Interviewer: The target is a CDI immunity protein domain-containing protein from Thalassospira.

Target sequence: MYPVEAFFNRLKHEQFMVALGNFSKGLGYNPEDMTCFFPVNTVEYEGGVEQDYKYIEFWEYSSNEEVRLGFDAFMEVLTRAAEKEMNENPDAREKIQSLVLQTRQYLEGV

Starting minibinder: MSDFDKVKKKLPEARFILTLGLPEEEAKDLLEEVREYIKKNYGEKLTARAFPMGEKEGKPYYDLIVREKN

Predicted complex (target, then binder):
């Protein structure tokens, strides 16, 4: 999906590691013109309507386009981006694998 | 200049992010003020949300998003 893949494709290695560390804690990441955020963690979150917040949003500021992914779809995209990153940066493989697992565990506990 | 004054200056742009990095209680207070101002001056044309983009000592810190209401 173009806006979602573009988010990850625009990240340098250092930015990917920051983004992934944030995701593992339920935090978003805003590298310039694009934002990825977790609606379940917004200030206005009202725990009683959890299904309305069980998605990850990607928003491109300049075009005002937004894409929402369910947690499984988000993890599929994240896992592909992580595999590419590990292949390009083998020394980071173990750390990346750990943070992807932590992100999955975080989302499963939402 | 206050965080609220910063928001007011940017509202005519209709679509922006402010990387304020506020702790939760300050983000809640600001969001309440911003939403009241938007309702009075922009009606139902804009929305405001605060979401965490960082942390300090294990606590989330929030940025503000304002954009057109769909």
């Amino acid at each position: 999906m173009y806006p979602v893949e573009a988010f990850f494709n625009r990240l340098k290695h250092e930015q990917f590691m920051v983004a992934l560390g944030n995701f593992s804690k339920g935090l978003g990441y805003n590298p310039e013109d694009m934002t990825c955020f977790f609606p379940v963690n917004t200030v206005e979150y009202e725990g009683g309507v959890e299904q309305d917040y069980k998605y990850i949003e990607f928003w491109e500021y300049s075009s005002n386009e937004e894409v929402r992914l369910g947690f499984d779809a988000f993890m599929e995209v994240l896992t592909r981006a992580a595999e590419k990153e590990m292949n390009e940066n083998p020394d980071a493989r173990e750390k990346i694998q750990s943070l992807v697992l932590q992100t999955r565990q975080y989302l499963e506990g939402v | 200049m206050s965080d609220f004054d910063k928001v007011k200056k940017k509202l005519p742009e209709a679509r922006f992010i402010l990387t304020l990095g506020l702790p939760e209680e300050e983000a809640k207070d600001l969001l309440e003020e911003v939403r009241e101002y938007i309702k009075k001056n922009y009606g139902e044309k804009l929305t405001a949300r605060a979401f965490p983009m960082g942390e300090k000592e294990g606590k989330p810190y929030y940025d503000l998003i304002v954009r057109e209401k769909n």

Designer: All structures and binding outcomes here are computed predictions, with nothing measured in an assay.

Interviewer: What does Met53Ala do in the binder's second strand?

Designer: That design is expected to be a much weaker binder. Met53 lies against target Gly28 and Tyr29, and its backbone hydrogen-bonds to target Asn22. With alanine, no reliable binding arrangement emerges, suggesting that the long side chain helps anchor the strand. The starting design remains the baseline.

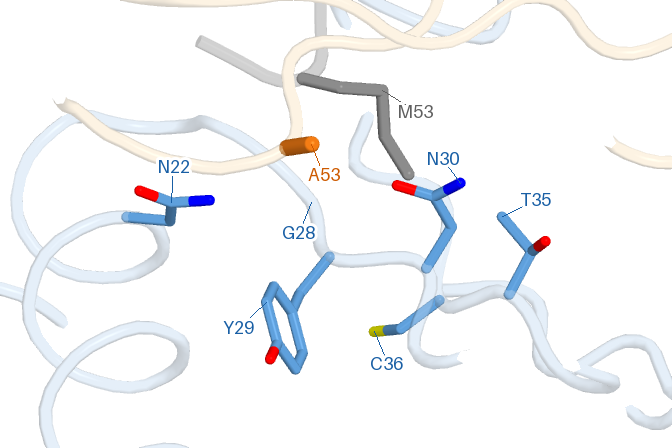
Met53Ala near target Asn22, Gly28 and Tyr29, with the old side chain gray, the new one orange and target residues blue. Each close-up shows one of several predicted models, with close polar atoms joined by dashes; the discussion ignores those that don't recur across predictions.

Interviewer: What about Ala50Glu+Glu55Tyr, on the same strand?

Designer: Expect a much weaker binder. Ala50 makes backbone hydrogen bonds with target Thr42 and Val43, while Glu55 forms a salt bridge with target Lys25. The new design has no dependable placement. Crowding at 50 or lost charge at 55 could be responsible.

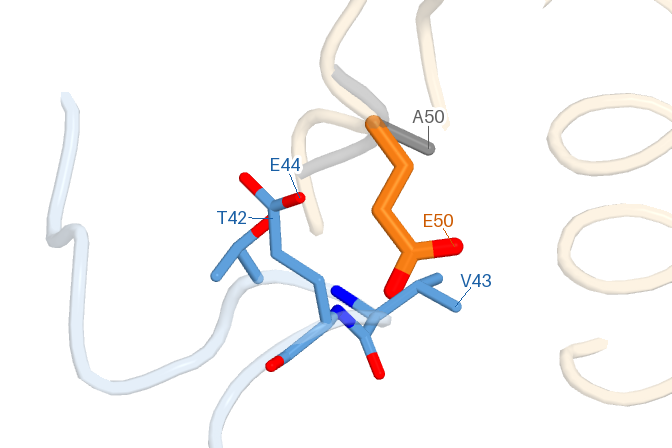
Ala50Glu, overlaid on the earlier design's pose, beside target Thr42, Val43 and Glu44.

Interviewer: And Arg35Lys, in the second helix?

Designer: Predicted binding is about the same. Arginine's salt bridge to target Glu44 gives way to a lysine that only grazes target Glu44, Tyr45 and Glu46, while binder Ile17 gains contact with target Thr35. That bridge seems dispensable, and the baseline stays.

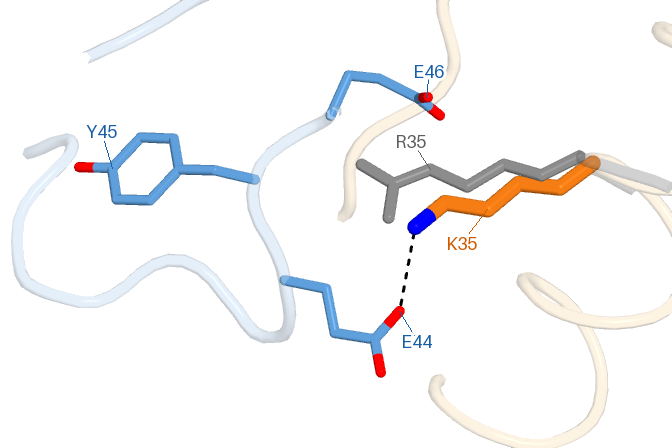
Arg35Lys beside target Glu44, Tyr45 and Glu46.

Interviewer: How does Ala50Asn fare?

Designer: It is expected to be a far weaker binder. Alanine sits snugly against target Val43, whereas the asparagine design cannot be positioned with confidence. This single substitution suggests there is little room for a larger, polar side chain where the backbones meet.

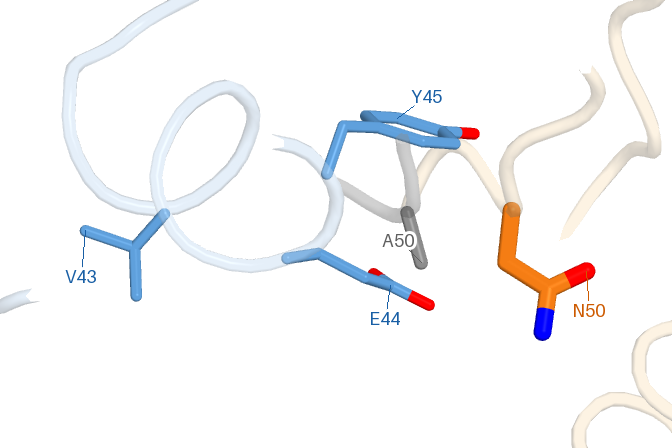
Ala50Asn near target Val43, Glu44 and Tyr45.

Interviewer: What happens with Ile17Val, in the first strand?

Designer: The prediction is a stronger binder. Isoleucine rests against target Trp59, while valine instead meets target Asn30, Thr35 and Tyr61. The shorter branched side chain may let the strand settle more comfortably, even though binder Arg15 gives up some contact with target Tyr61. This becomes the baseline.

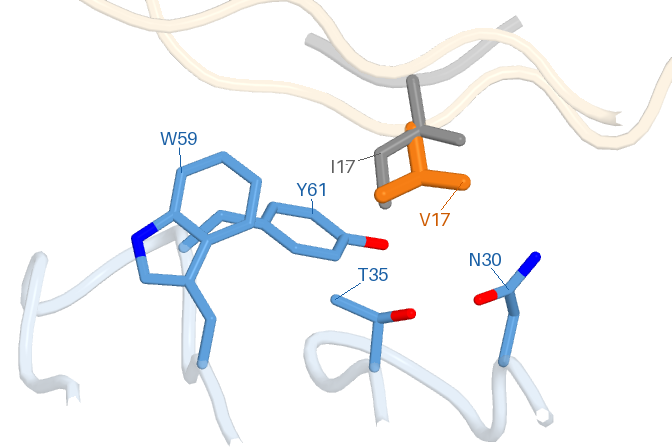
Ile17Val among target Asn30, Thr35, Trp59 and Tyr61.

Interviewer: What about Gly54Ala+Arg67Val, in the second and third strands?

Designer: A much weaker binder is expected. Position 54 only brushes target Leu27 either way. Valine at 67 keeps arginine's contact with target Trp59 but loses its salt bridges to target Glu57 and Glu66, and binder Val17 and Phe51 also shed contacts. Lost charge pairing is a plausible cause, though the substitutions cannot be separated.

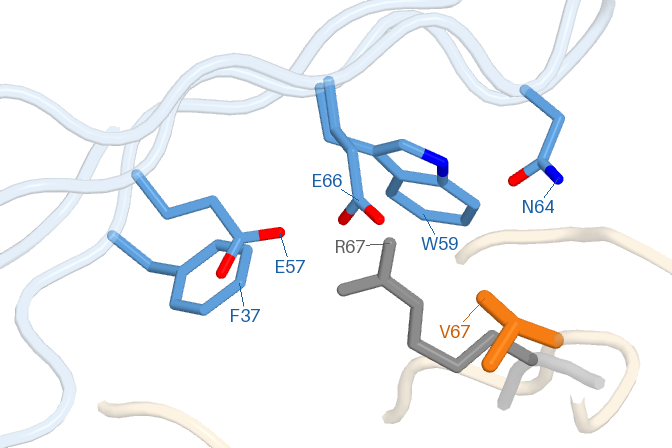
Arg67Val near target Glu57, Trp59 and Glu66.

Interviewer: And Glu32Lys+Met53Ala?

Designer: This is expected to be a far weaker binder than the baseline. Glu32, in the second helix, has no lasting contact with the target, whereas Met53 covers target Gly28, Tyr29 and Asn30. The design finds no convincing fit, possibly in part because that cover is gone.

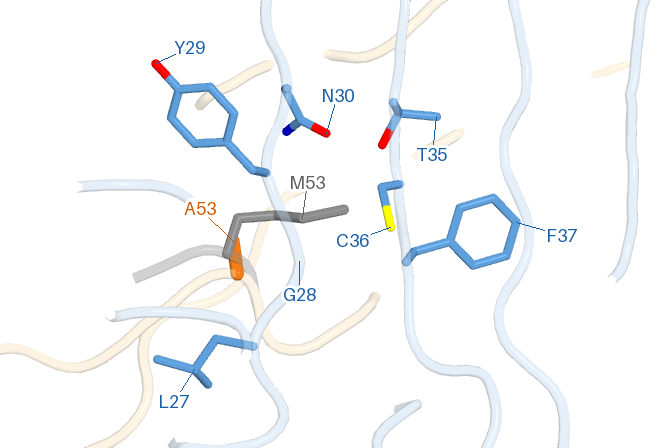
Met53Ala, overlaid on the earlier design's pose, near target Gly28, Tyr29 and Asn30.

Interviewer: What does Met53Ala do alone on this baseline?

Designer: It gives a weaker binder in the predictions. The backbone hydrogen bond to target Asn22 survives, but the contacts with target Gly28, Tyr29 and Asn30 disappear, and binder Ala50 loses its bond to target Thr42. Methionine's reach seems to matter. The drop is milder than with Glu32Lys included, so that charge reversal probably adds harm of its own.

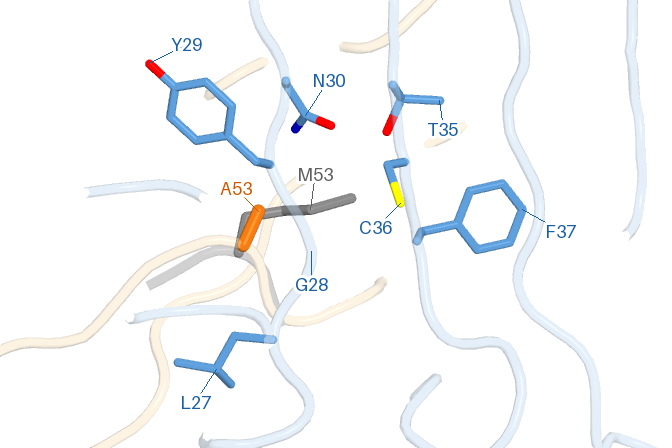
Met53Ala facing target Gly28, Tyr29 and Asn30.

Interviewer: How about Ala50Ile+Glu55Gln?

Designer: Again, expect a much weaker binder, with no trustworthy arrangement on the target. Isoleucine adds bulk where Ala50 meets target Val43, and glutamine lacks the charge that pairs Glu55 with target Lys25. The result fits a cramped position 50, but either substitution could contribute.

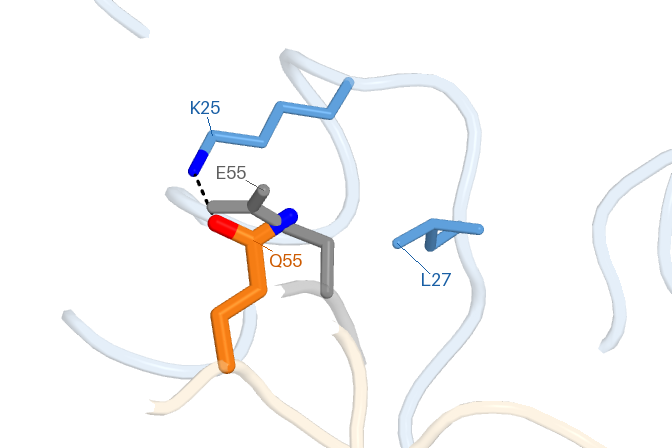
Glu55Gln beside target Lys25 and Leu27.

Interviewer: What does Arg49Phe do in the second strand?

Designer: The design is expected to be a much weaker binder. In this baseline, arginine only skims target Pro39 and Thr42, while phenylalanine lies against target Phe37 and Tyr45. Those aromatic contacts look favorable, so they do not explain the result.

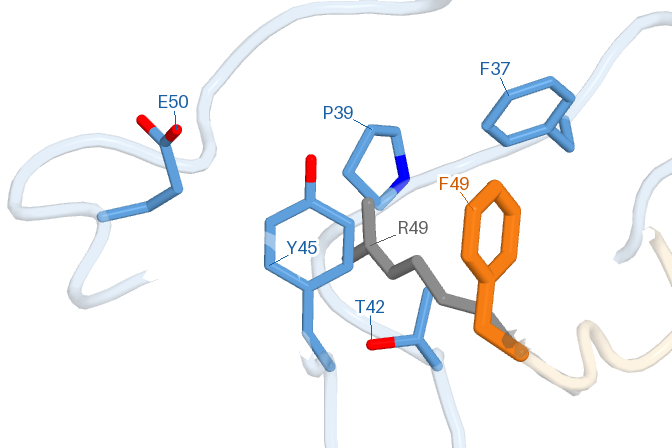
Arg49Phe near target Phe37, Pro39, Thr42 and Tyr45.

Interviewer: And Leu31Lys+Met53Leu?

Designer: A far weaker binder is predicted. Leu31, in the second helix, makes a hydrophobic contact with target Val43, and Met53 lies along the target's loop from Gly28 to Asn30. The altered design has no reliable placement. A charge may be unwelcome beside that valine, or branched leucine may follow the loop less well than flexible methionine.

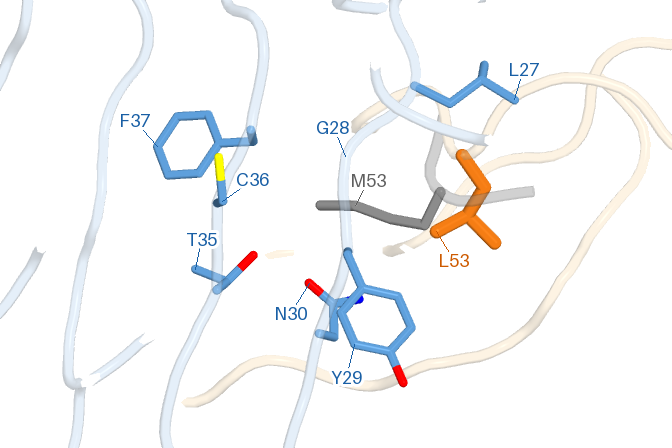
Met53Leu, overlaid on the earlier design's pose, near target Gly28, Tyr29 and Asn30.

Interviewer: What about Thr19Glu, in a binder loop?

Designer: That is expected to be a weaker binder. Threonine hardly reaches target Asn30, and glutamate hydrogen-bonds to it, but binder Val17 loses contact with target Thr35. The new bond may not repay that loss or the cost of drawing a charged group away from water.

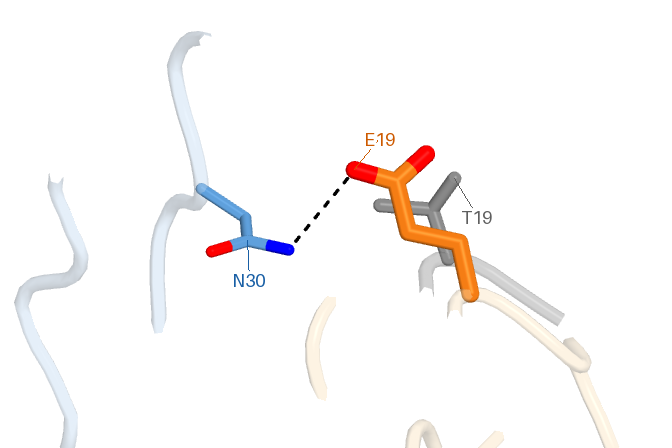
Thr19Glu beside target Asn30.

Interviewer: How does Lys56Asp+Arg67Lys compare?

Designer: It is expected to be neither a stronger nor a weaker binder. Position 56, in the second strand, stays largely clear of the target. Lysine at 67 preserves the salt bridges to target Glu57 and Glu66 and the contact with target Trp59, suggesting that either long, positive side chain serves. The baseline still carries only Ile17Val.

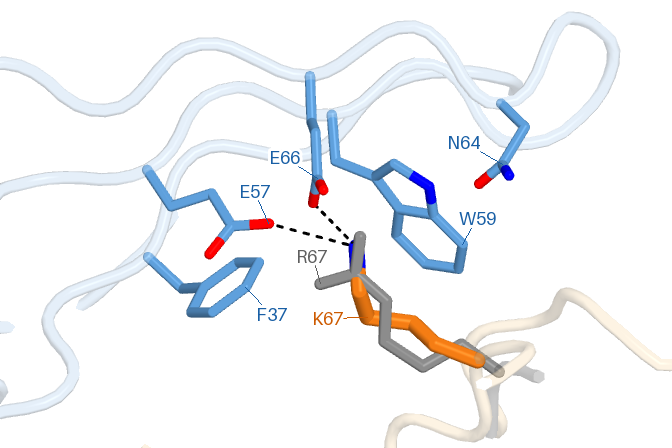
Arg67Lys near target Glu57, Trp59 and Glu66.

Interviewer: What happens with Arg15Met, in the loop before the first strand?

Designer: The expectation is a weaker binder. Methionine keeps arginine's contacts with target Trp59 and Asn64, but cannot replace its hydrogen bonds to the backbone of target Tyr61 and Ser62. Arginine's polar tip appears to matter.

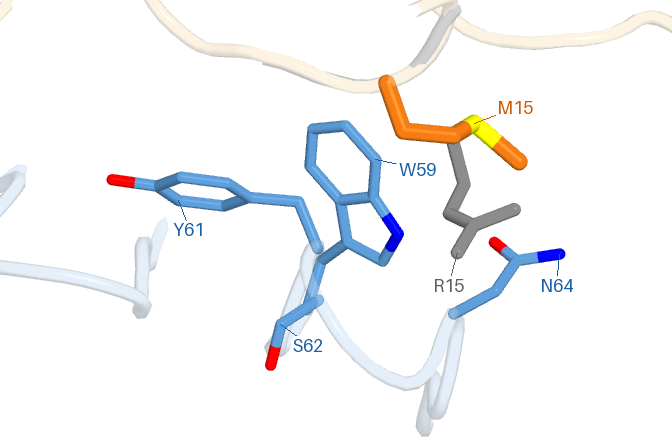
Arg15Met among target Trp59, Tyr61, Ser62 and Asn64.

Interviewer: And Arg15Leu?

Designer: This one is expected to be a much weaker binder. Leucine also touches target Trp59 and Asn64 and forfeits the same hydrogen bonds, which supports that reading. The contacts do not show why it falls further than methionine.

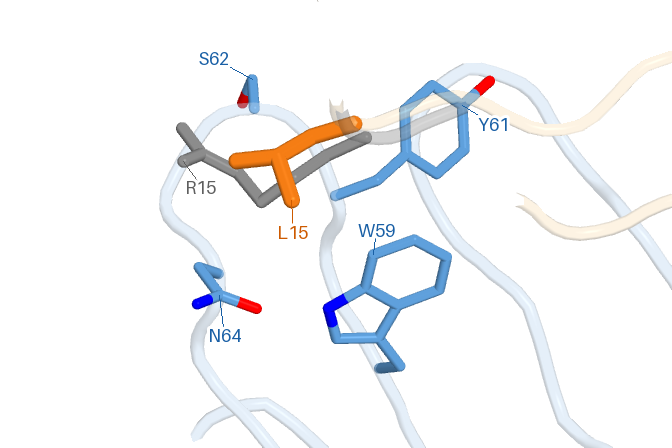
Arg15Leu among target Trp59, Tyr61, Ser62 and Asn64.

Interviewer: What about Arg35Lys+Phe51Ala, in the second helix and second strand?

Designer: Together they are expected to make a stronger binder. Arg35 has no persistent target contact in this baseline, while lysine reaches target Tyr45. Phe51 spreads across target Phe37, Phe38, Pro39 and Thr42, and alanine keeps only the Phe37 contact. Binder Val17 also loses target Asn30, and binder Ala50 its bond to target Thr42.

Removing the ring may relieve crowding. Arg35Lys alone makes little difference to the starting design, but neither substitution is isolated on this baseline, so the credit goes to the pair. Both are carried forward.

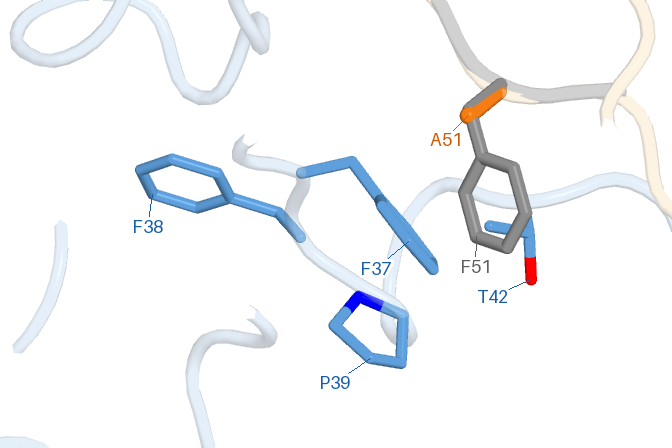
Phe51Ala facing target Phe37, Phe38, Pro39 and Thr42.

Interviewer: What does Arg49Phe do on this baseline?

Designer: Here it is expected to give a stronger binder, and it is kept. Arginine now touches target Phe37 and forms a salt bridge with target Glu57. Phenylalanine trades that bridge for a seat against target Phe37, Thr42 and Tyr45. Binder Lys35 gains contact with target Glu44, and binder Lys69 pairs with target Glu46.

The earlier Arg49Phe design differs only in having Arg35 and Phe51. Since Phe51 also touches target Phe37 and Thr42, removing its ring may make room for one at 49, although Lys35 could contribute too.

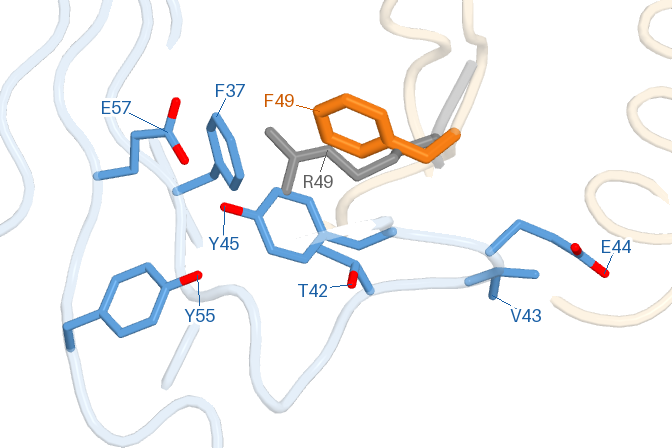
Arg49Phe near target Phe37, Thr42, Tyr45 and Glu57.

Interviewer: Which design is best overall?

Designer: The one carrying Ile17Val+Arg35Lys+Arg49Phe+Phe51Ala. It is expected to be a much stronger binder than the starting design, and its interface is predicted with confidence.

Final sequence: MSDFDKVKKKLPEARFVLTLGLPEEEAKDLLEEVKEYIKKNYGEKLTAFAAPMGEKEGKPYYDLIVREKN

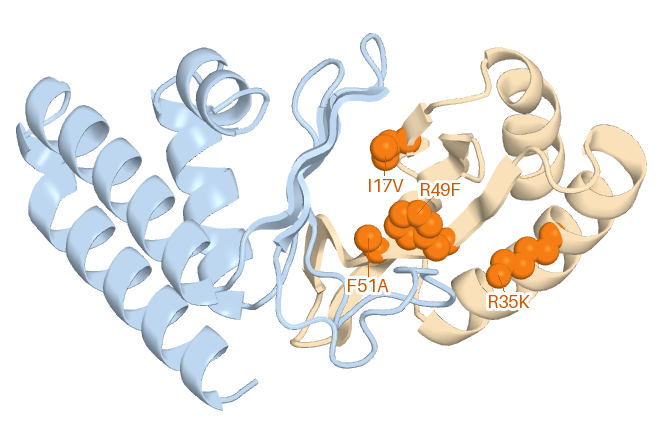
The final complex, with the target pale blue, the binder pale orange and side chains that differ from the start shown as orange spheres.

Interviewer: What does this target want from a binder?

Designer: The predictions favor a closely fitted second strand, with binder Ala50 and Pro52 making backbone hydrogen bonds to target Val43 and Gly28. Position 50 does best small, and 53 as a long, flexible methionine. An aromatic ring at 49 suits target Phe37 and Tyr45, but only in the design that also has Ala51 and Lys35. Valine is preferred to isoleucine at 17.

Around these, the predictions favor binder Arg15 for bonding to the target's backbone, and arginine or lysine at 67 facing target Glu57 and Glu66. The best design also keeps binder Leu31 against target Val43 and binder Glu55 paired with target Lys25, though neither is tested alone.

They argue against enlarging binder position 50, trimming 53, placing a purely hydrophobic side chain at 15 or glutamate at 19, and keeping phenylalanine at both 49 and 51.